The target is a peptidoglycan-binding domain-containing protein from Vibrio owensii.

Target sequence: AMGNEIERATLSVGSRGDDVRELQLALNISPDGVFGSGDTLPALIEYQRDHKLTPDGVCGTSTWRSIECEVYGL

Starting nanobody binder, numbered sequentially along the chain: QVQLVESGGGLVQPGGSLRLSCAASGFLSPHRALSWVRQAPGEGFEWVSSIVGTGRTYDGDSAKGRFTTSRDDAKNTLYLQMSNLQPEDTGVYYCATGLGLVTPSRYDSWGQGTQVTVSS

Predicted complex (target, then binder):
């Protein structure tokens, strides 16, 4: 992928890695890179509700788009 | 195109302080996130901190409690105030921007870096 069109992984409970760390930072929680049900899941659901997204606990295309606009300034 | 130029690196003793600057020129959205990244000799890139358009900062483990990231929008300059430096903070410090906050592989614009050496 090139430039602004890099496809992001869909994240959910059990996901690991740098994309999870990015999500956790955007959610203002500890960026340990592990998508757990204890903190990352409820924080994501809260973010989704606050931004009129489907609060399904899955960080897919719509949630990433919201983060890119609100957090990264894209 | 944005150009990023770091400065302020140097040699300091353990426990010392140093302030890095990153001058941005060219097109840069006022809301664009900017990041500090470092690379120790023989190591990969380590995300240090980021600042977003609202002024909120995000710190990696290495920066927490010791480094402060700030931005002067009038001067288009990003700063990293480092305190209580230790030998493990030695490396080349870069400022960068792109589609990620903590994922250097997603950054598309990088400065040339400024060397920080913490040694007795």

All structures and binding effects here are computed predictions, not measurements.

## Candidate 1

Suppose Tyr58 to Lys in CDR2 and Leu99 to Tyr in CDR3 are introduced into the binder. The starting design, the first parent, cannot be placed reliably on the target, so its contacts are unknown. What happens to binding?

Result: It probably weakens, and the parent stays. The candidate cannot be placed either, so no contacts explain the decline.

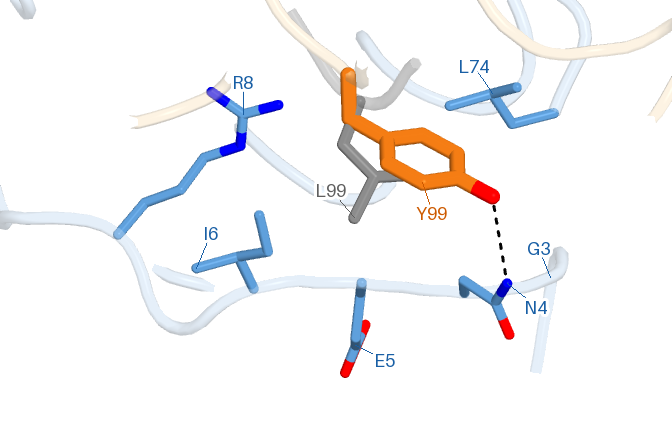
Leu99 to Tyr, with the old side chain gray, the new one orange and target residues, including Ile6, Arg8 and Leu74, blue. Throughout, dashed lines are the polar contacts of just the one model drawn; a bond that most other predictions lack is treated as absent in the text.

## Candidate 2

Gly100 to Tyr and Val102 to Ile enlarge two CDR3 residues with no known partners. Would they hurt the binder's grip?

Result: No, predicted binding holds about steady, and the parent stays. Tyr100 rests on target Ile6 and Glu22 and hydrogen-bonds to Asp19. Ile102 meets target Arg21, Leu25 and Pro31, with backbone hydrogen bonds to Arg21 and Glu22. These contacts bring no evident advantage.

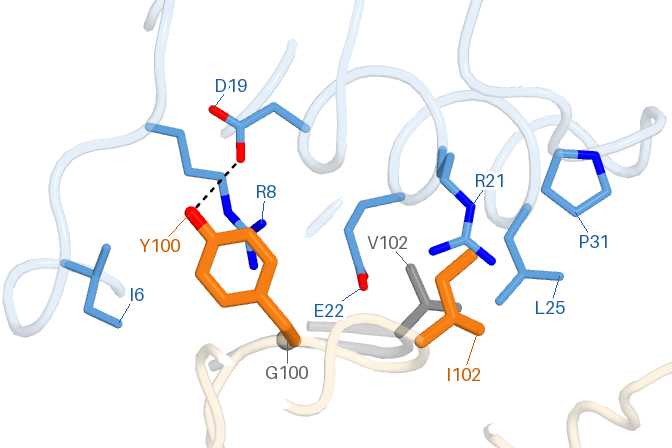
Gly100 to Tyr and Val102 to Ile, with target Asp19, Arg21, Glu22 and Leu25.

## Candidate 3

Arg106 to Lys keeps a positive charge at a binder CDR3 position whose contacts are unknown. Would this candidate improve on the parent?

Result: No, it is predicted to be a lateral move and is not kept. Lys106 forms a salt bridge with target Asp19 but lies near target Arg8, so attraction and repulsion may offset each other.

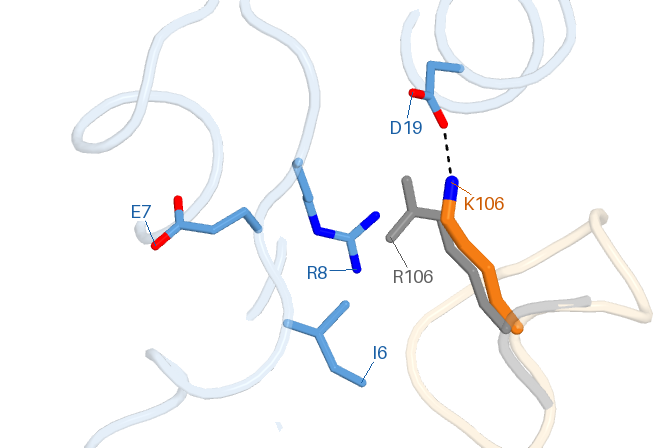
Arg106 to Lys, with target Arg8 and Asp19.

## Candidate 4

In the binder, Ala33 to Gly in CDR1 and Val102 to Pro in CDR3 replace residues without established contacts. Do they weaken the interaction?

Result: Yes, the computed interaction weakens, and both are dropped. No dependable structure emerges. Glycine loosens a backbone and proline constrains it, so either might disturb its loop.

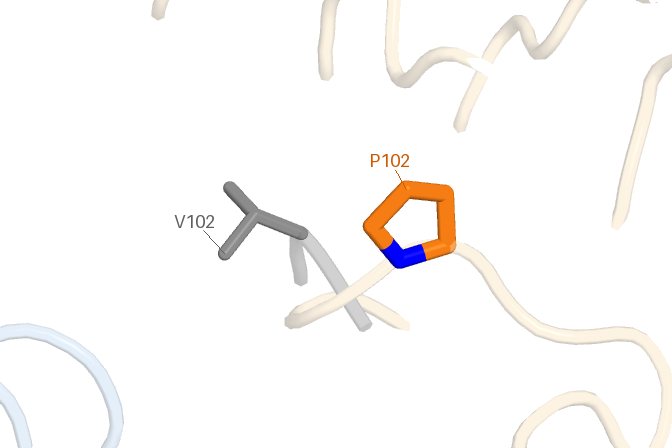
Val102 to Pro, with the parent overlaid on the candidate's pose.

## Candidate 5

Suppose the binder receives Val52 to Leu in CDR2 and Thr103 to Lys in CDR3, again where the parent's contacts are unknown. What happens to binding?

Result: Probably very little, and the parent stays. Leu52 lies against target Val71 and Lys103 forms a salt bridge with target Asp19, chemically sensible pairings that yield no clear gain.

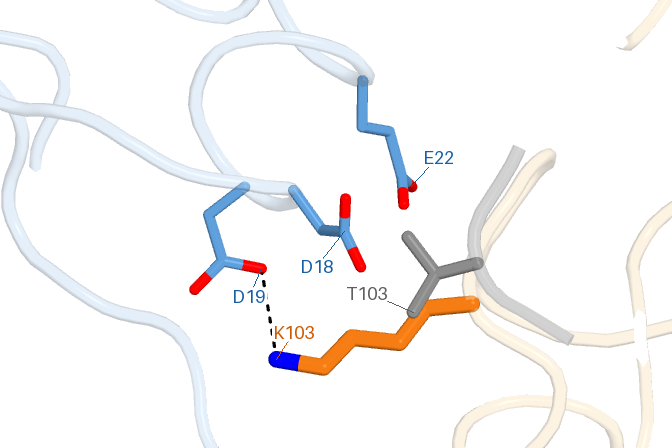
Thr103 to Lys, with target Asp18, Asp19 and Glu22.

## Candidate 6

Arg32 to Pro in CDR1 and Leu99 to Trp in CDR3 replace residues with no assigned partners. Would they hurt the binder's grip?

Result: Yes, binding is expected to weaken, and neither is kept. Without a trustworthy model of the complex, the cause remains open.

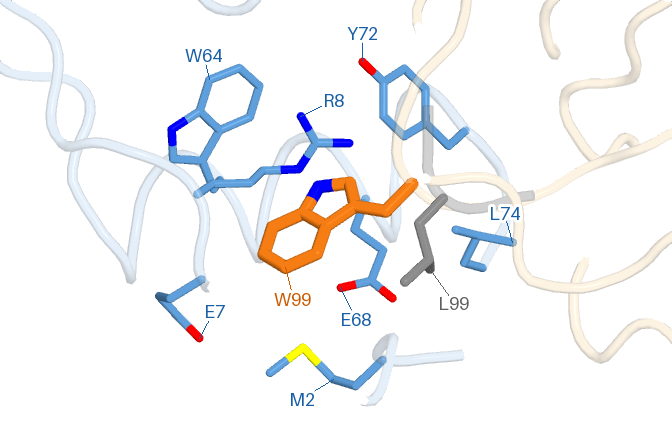
Leu99 to Trp, with target Arg8, Trp64, Glu68 and Tyr72.

## Candidate 7

Leu99 to Ile and Gly100 to Ser alter neighbors in the binder's CDR3 whose contacts are undefined. Would this candidate improve on the parent?

Result: Yes, it is a predicted improvement and becomes the parent. Ile99 nestles against target Arg8, Glu68 and Leu74, with a backbone hydrogen bond to Arg8, while Ser100 hydrogen-bonds to target Glu22. Both replacements restrict backbone freedom and may steady the loop, but their effects cannot be separated.

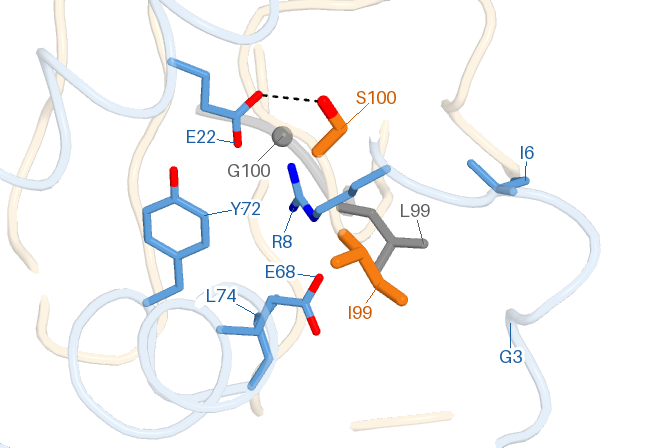
Leu99 to Ile and Gly100 to Ser, with target Arg8, Glu22, Glu68 and Leu74.

## Candidate 8

Binder Tyr58 in CDR2 lies against target Leu25 and Tyr72, and Val102 in CDR3 against target Asp18 and Glu22. Do Tyr58 to His and Val102 to Ala weaken the interaction?

Result: No, the modelled interaction tightens, and both are carried forward. His58 touches target Leu25 and Asn28 and hydrogen-bonds to the Leu25 backbone. Ala102 makes a backbone hydrogen bond to target Glu22.

Target Tyr72 trades binder Val52 and Gly53 for packing and a backbone hydrogen bond with Ala33. Binder Arg32 reaches target Leu74, while His31 leaves target Gly73. The smaller side chains may together let the loops seat better.

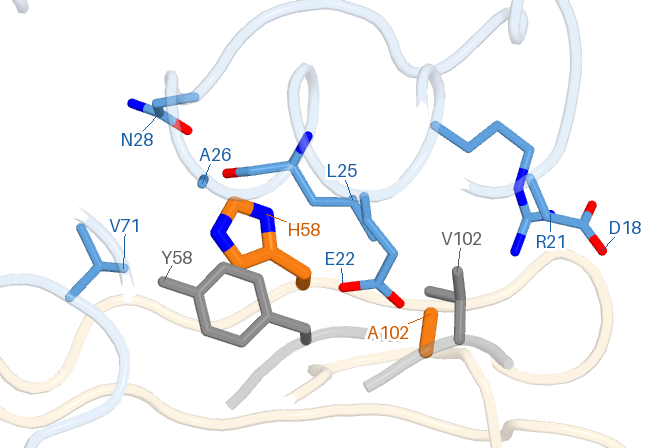
Tyr58 to His and Val102 to Ala, with target Glu22, Leu25 and Asn28.

## Candidate 9

Binder Ile99 in CDR3 touches target Ile6, Arg8 and Leu74, with a backbone hydrogen bond to Arg8. Suppose Ile99 to Leu restores the original residue. What happens to binding?

Result: It likely improves, making this the parent. Leu99 keeps the hydrogen bond and the Ile6 and Leu74 packing. Binder Leu101 gains target Leu25, and binder Arg106 trades a hydrogen bond to target Glu7 for packing on Ile6. Ser100 stops packing against target Glu22. Leucine branches farther from the backbone, which may help this version of the loop settle.

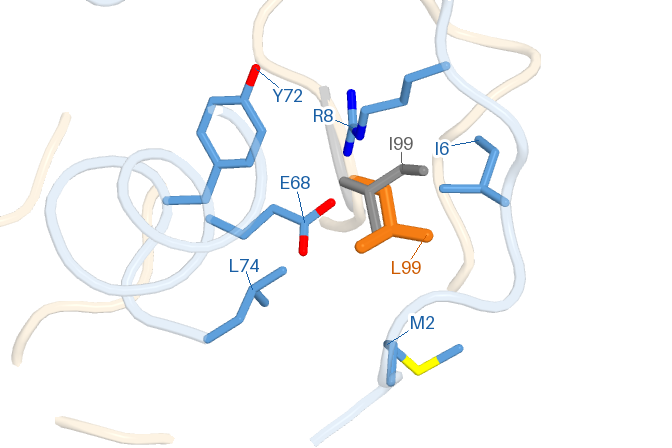
Ile99 to Leu, with target Ile6, Arg8 and Leu74.

## Candidate 10

Binder Ala102 in CDR3 hydrogen-bonds through its backbone to target Glu22. Would Ala102 to Pro hurt the grip?

Result: Yes, predicted binding falls sharply, and the parent stays. The candidate has no reliable placement. Proline lacks the backbone NH that would donate a hydrogen bond to Glu22, and its ring may also distort the loop.

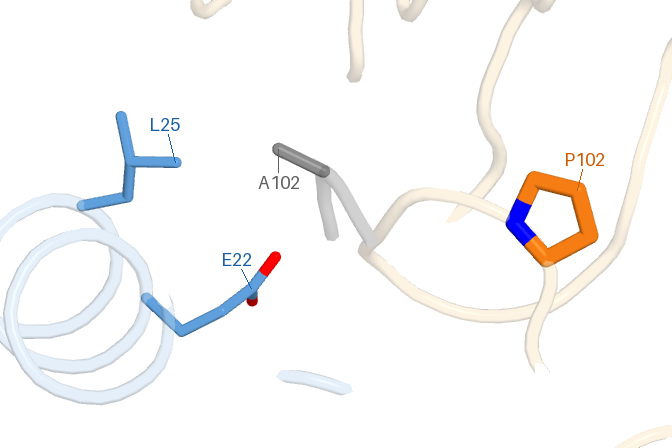
Ala102 to Pro overlaid on the parent's pose, with target Glu22 and Leu25.

## Candidate 11

Binder Val52 in CDR2 only grazes target Val71, and Pro104 in CDR3 has no lasting contact. Would Val52 to Thr with Pro104 to Ile improve on the parent?

Result: No, the prediction is a sideways step, and the parent stays. Thr52 rests on Val71, binder Gly53 gains a backbone hydrogen bond to it, and Ile104 finds no steady partner. Binder Trp47 loses target Leu25, perhaps cancelling those gains.

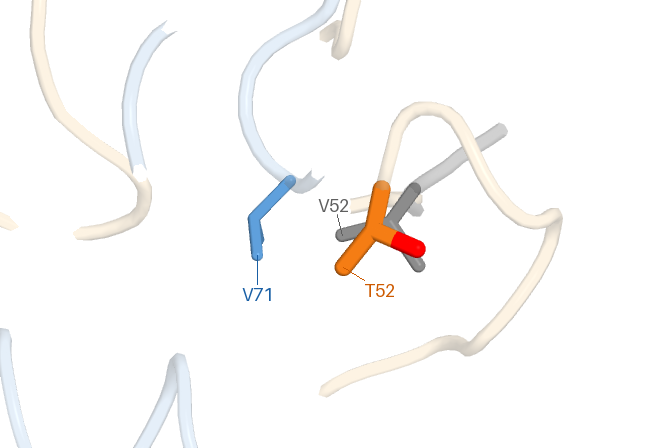
Val52 to Thr, with target Val71.

## Candidate 12

Binder Arg32 in CDR1 leans on target Leu74. Does Arg32 to Lys weaken the interaction?

Result: Yes, the computed interaction weakens greatly, and the change is dropped. Lys32 holds no steady contact. Binder Ala33 loses its packing and hydrogen bond with target Tyr72, and Arg56 leaves target Asn28. New contacts from binder His31, Val52 and Ser100 do not compensate. Charge alone seems insufficient, and arginine's longer, flat-ended side chain may help position CDR1.

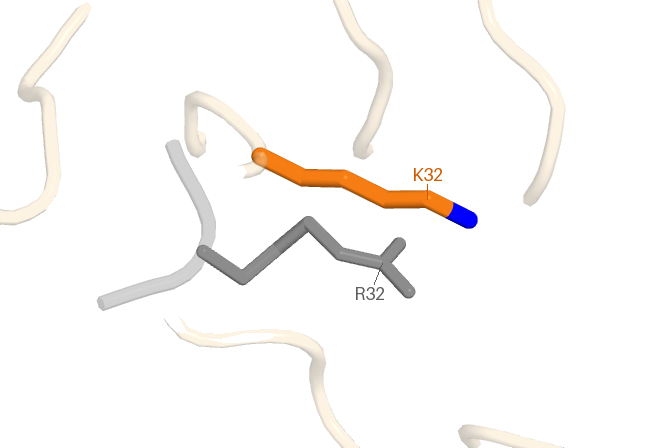
Arg32 to Lys, with the parent overlaid on the candidate's pose.

## Candidate 13

Binder Leu34 in CDR1 and Thr54 in CDR2 have no steady target partners. Arg106 in CDR3 touches target Ile6, forms a salt bridge with Asp19 and sits near the positive Arg8. Suppose Leu34 to Met, Thr54 to Ser and Arg106 to Lys are introduced. What happens to binding?

Result: It probably weakens, and the parent stays. Lys106 loses Ile6 and Asp19 yet remains near Arg8. Binder Thr103 loses its hydrogen bonds to target Glu22, although Ser100 gains one and Val52 meets target Val71. The losses plausibly explain the decline, but no single change can be blamed.

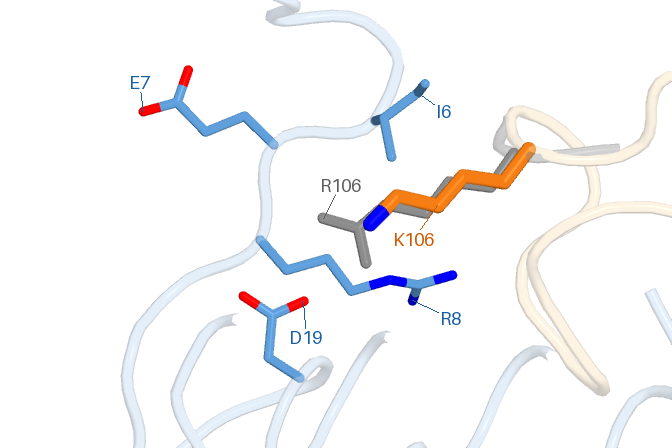
Arg106 to Lys, with target Ile6, Arg8 and Asp19.

## Candidate 14

Binder Arg32 touches target Leu74. Leu101 in CDR3 lies against target Leu25 and Tyr72, with a backbone hydrogen bond to Glu22. Would Arg32 to Lys with Leu101 to Gly hurt the grip?

Result: Yes, far weaker binding is expected, and both are discarded. No dependable arrangement emerges. Glycine removes a hydrophobic side chain that probably anchors the loop, but Lys32 is already very costly alone, so glycine's share is unknown.

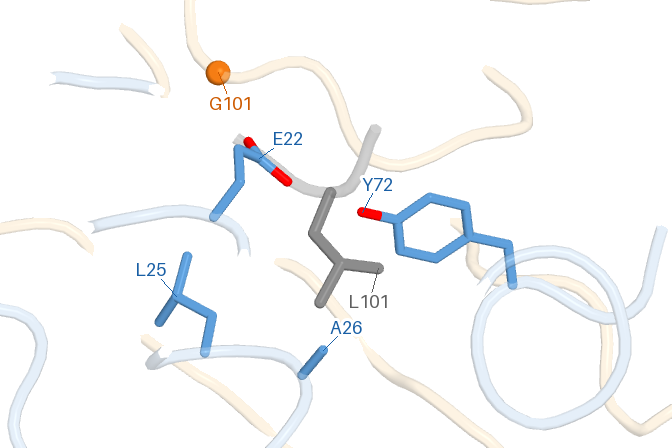
Leu101 to Gly overlaid on the parent's pose, with target Glu22, Leu25 and Tyr72.

## Candidate 15

Binder Ala33 in CDR1 sits against target Tyr72, and their backbones share a hydrogen bond. Would Ala33 to Leu improve on the parent?

Result: No, it is a large predicted setback and is not kept. Leu33 touches target Tyr72 and Leu74, but the binder shifts. The Tyr72 backbone bond passes to binder Gly53, His58 loses target Leu25, and Arg32 loses target Leu74. Leucine is probably too bulky for the close approach that alanine allows.

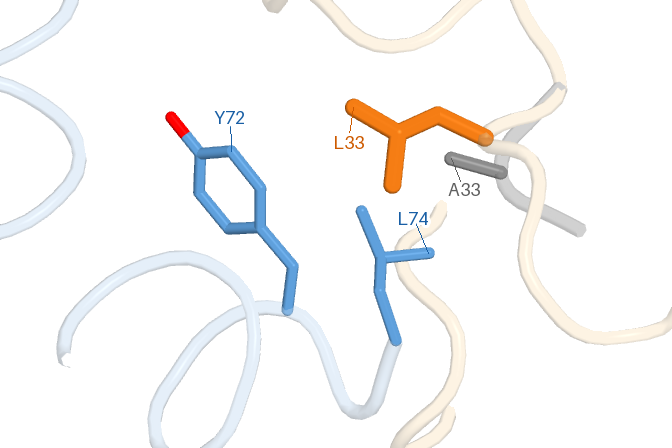
Ala33 to Leu, with target Tyr72 and Leu74 and the parent overlaid on the candidate's pose.

## Candidate 16

Binder Leu34 and Pro104 lack steady target contacts, while Arg106 touches target Ile6 and pairs with Asp19 near Arg8. Do Leu34 to Met, Pro104 to Ile and Arg106 to Lys weaken the interaction?

Result: No, the modelled interaction tightens, and this becomes the parent. Lys106 lies along target Ile6 and Arg8 without the salt bridge, and Met34 and Ile104 make no lasting contact. Binder Leu99 gains target Tyr72, while Arg32 leaves target Leu74.

Candidate 13 shares Met34 and Lys106, so the difference lies in gaining Ile104, keeping Thr54, or both. Removing proline may let CDR3 adjust, although it brings no gain in candidate 11.

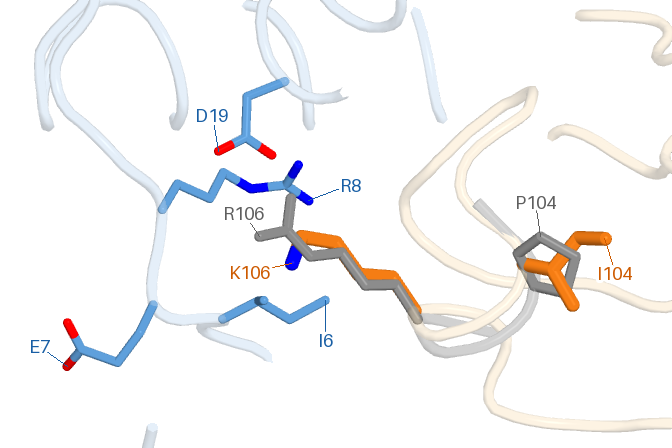
Arg106 to Lys and Pro104 to Ile, with target Ile6, Arg8 and Asp19.

## Candidate 17

In the binder's CDR1, Ser29 brushes target Gly73 and Arg32 rests on it. Thr103 in CDR3 hydrogen-bonds to target Glu22 through both backbone and side chain. Suppose Ser29 to Leu, Arg32 to Ile and Thr103 to Ser are introduced. What happens to binding?

Result: It probably weakens severely, and the parent stays. The candidate cannot be placed with confidence. Losing Arg32 is a plausible cause, given candidate 12, but the other changes may contribute.

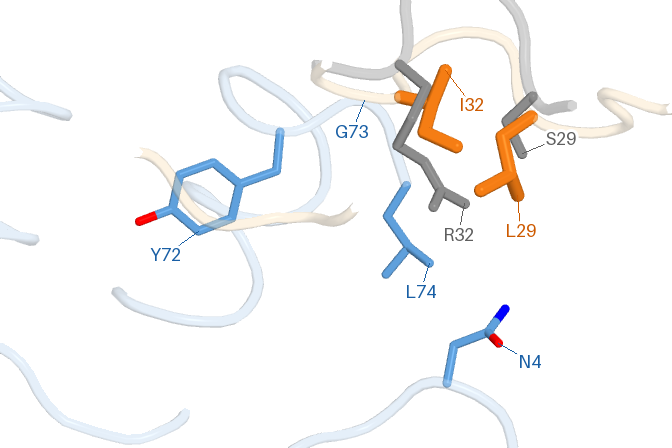
Arg32 to Ile and Ser29 to Leu overlaid on the parent's pose, with target Tyr72, Gly73 and Leu74.

## Candidate 18

In the binder's CDR3, Gly98 skims target Tyr72, Leu101 engages target Glu22, Leu25 and Tyr72, and Lys106 touches target Ile6 and Arg8. Would Gly98 to Asn, Leu101 to Phe and Lys106 to Asn hurt the grip?

Result: Yes, predicted binding drops steeply, and none is kept. No reliable structure shows why. Larger residues at 98 and 101 may crowd the interface, and asparagine lacks lysine's long chain for packing.

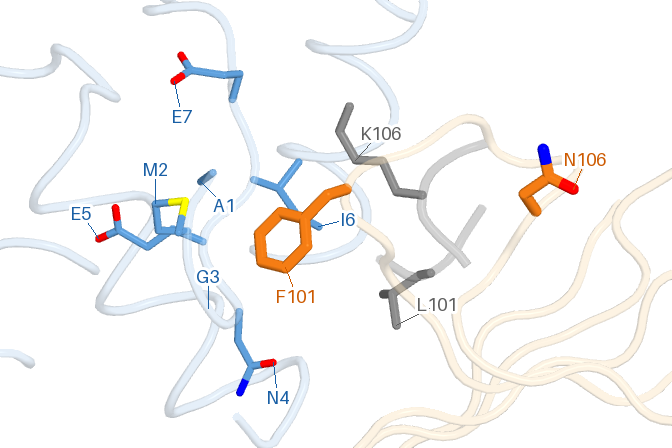
Leu101 to Phe and Lys106 to Asn overlaid on the parent's pose, with target Ala1 through Glu7.

## Candidate 19

Binder Leu101 rests on target Leu25 and Tyr72 and bonds through its backbone to Glu22, while Lys106 meets target Ile6 and Arg8. Would Leu101 to Val with Lys106 to Tyr improve on the parent?

Result: No, it is a major computed setback, and the parent stays. Val101 keeps only Tyr72, while Tyr106 touches Ile6 and hydrogen-bonds to target Asp19. The binder shifts, separating Ala33 from target Tyr72 and breaking Arg56's hydrogen bond to target Ala26. Valine may be too short to span Leu25 and Tyr72, though the tyrosine could also drive the shift.

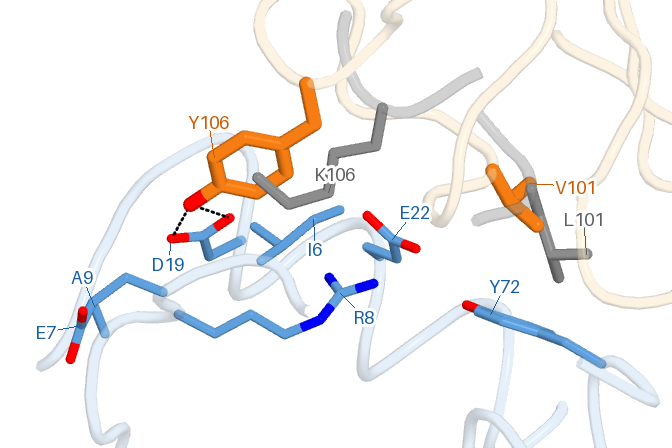
Leu101 to Val and Lys106 to Tyr, with target Ile6, Asp19, Glu22 and Tyr72.

## What the predictions favor

The best design is candidate 16, predicted to bind far better than the start and with a confidently modelled interface. It carries Leu34 to Met, Tyr58 to His, Gly100 to Ser, Val102 to Ala, Pro104 to Ile and Arg106 to Lys.

Final sequence: QVQLVESGGGLVQPGGSLRLSCAASGFLSPHRAMSWVRQAPGEGFEWVSSIVGTGRTHDGDSAKGRFTTSRDDAKNTLYLQMSNLQPEDTGVYYCATGLSLATISKYDSWGQGTQVTVSS

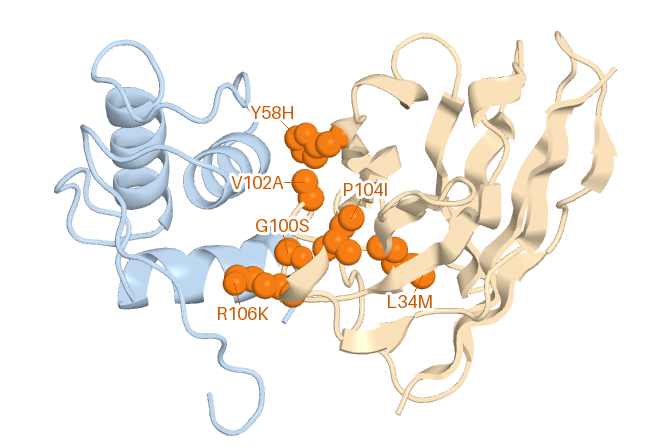
The final complex, with the target pale blue, the binder pale orange and side chains that differ from the start as orange spheres.

The predictions favor a CDR3 that offers target Glu22 hydrogen bonds from the backbones of Leu101, Ala102 and Thr103, plus the Thr103 hydroxyl. Leucine suits the hydrophobic surfaces nearby: binder Leu99 covers target Ile6, Tyr72 and Leu74, and Leu101 spans target Leu25 and Tyr72. A long side chain at binder position 106 reaches target Ile6, though lysine's value depends on the accompanying changes.

Elsewhere in the binder, they favor arginine at 32, a small alanine at 33 against target Tyr72, and histidine at 58, tested only together with Ala102. His58, Arg56 and framework Trp47 hold the target around Leu25, Ala26 and Asn28.

They argue against proline at 102, bulk at 33 and replacing Arg32, even with lysine. Replacing Leu101 also looks risky, although every such candidate carries other changes.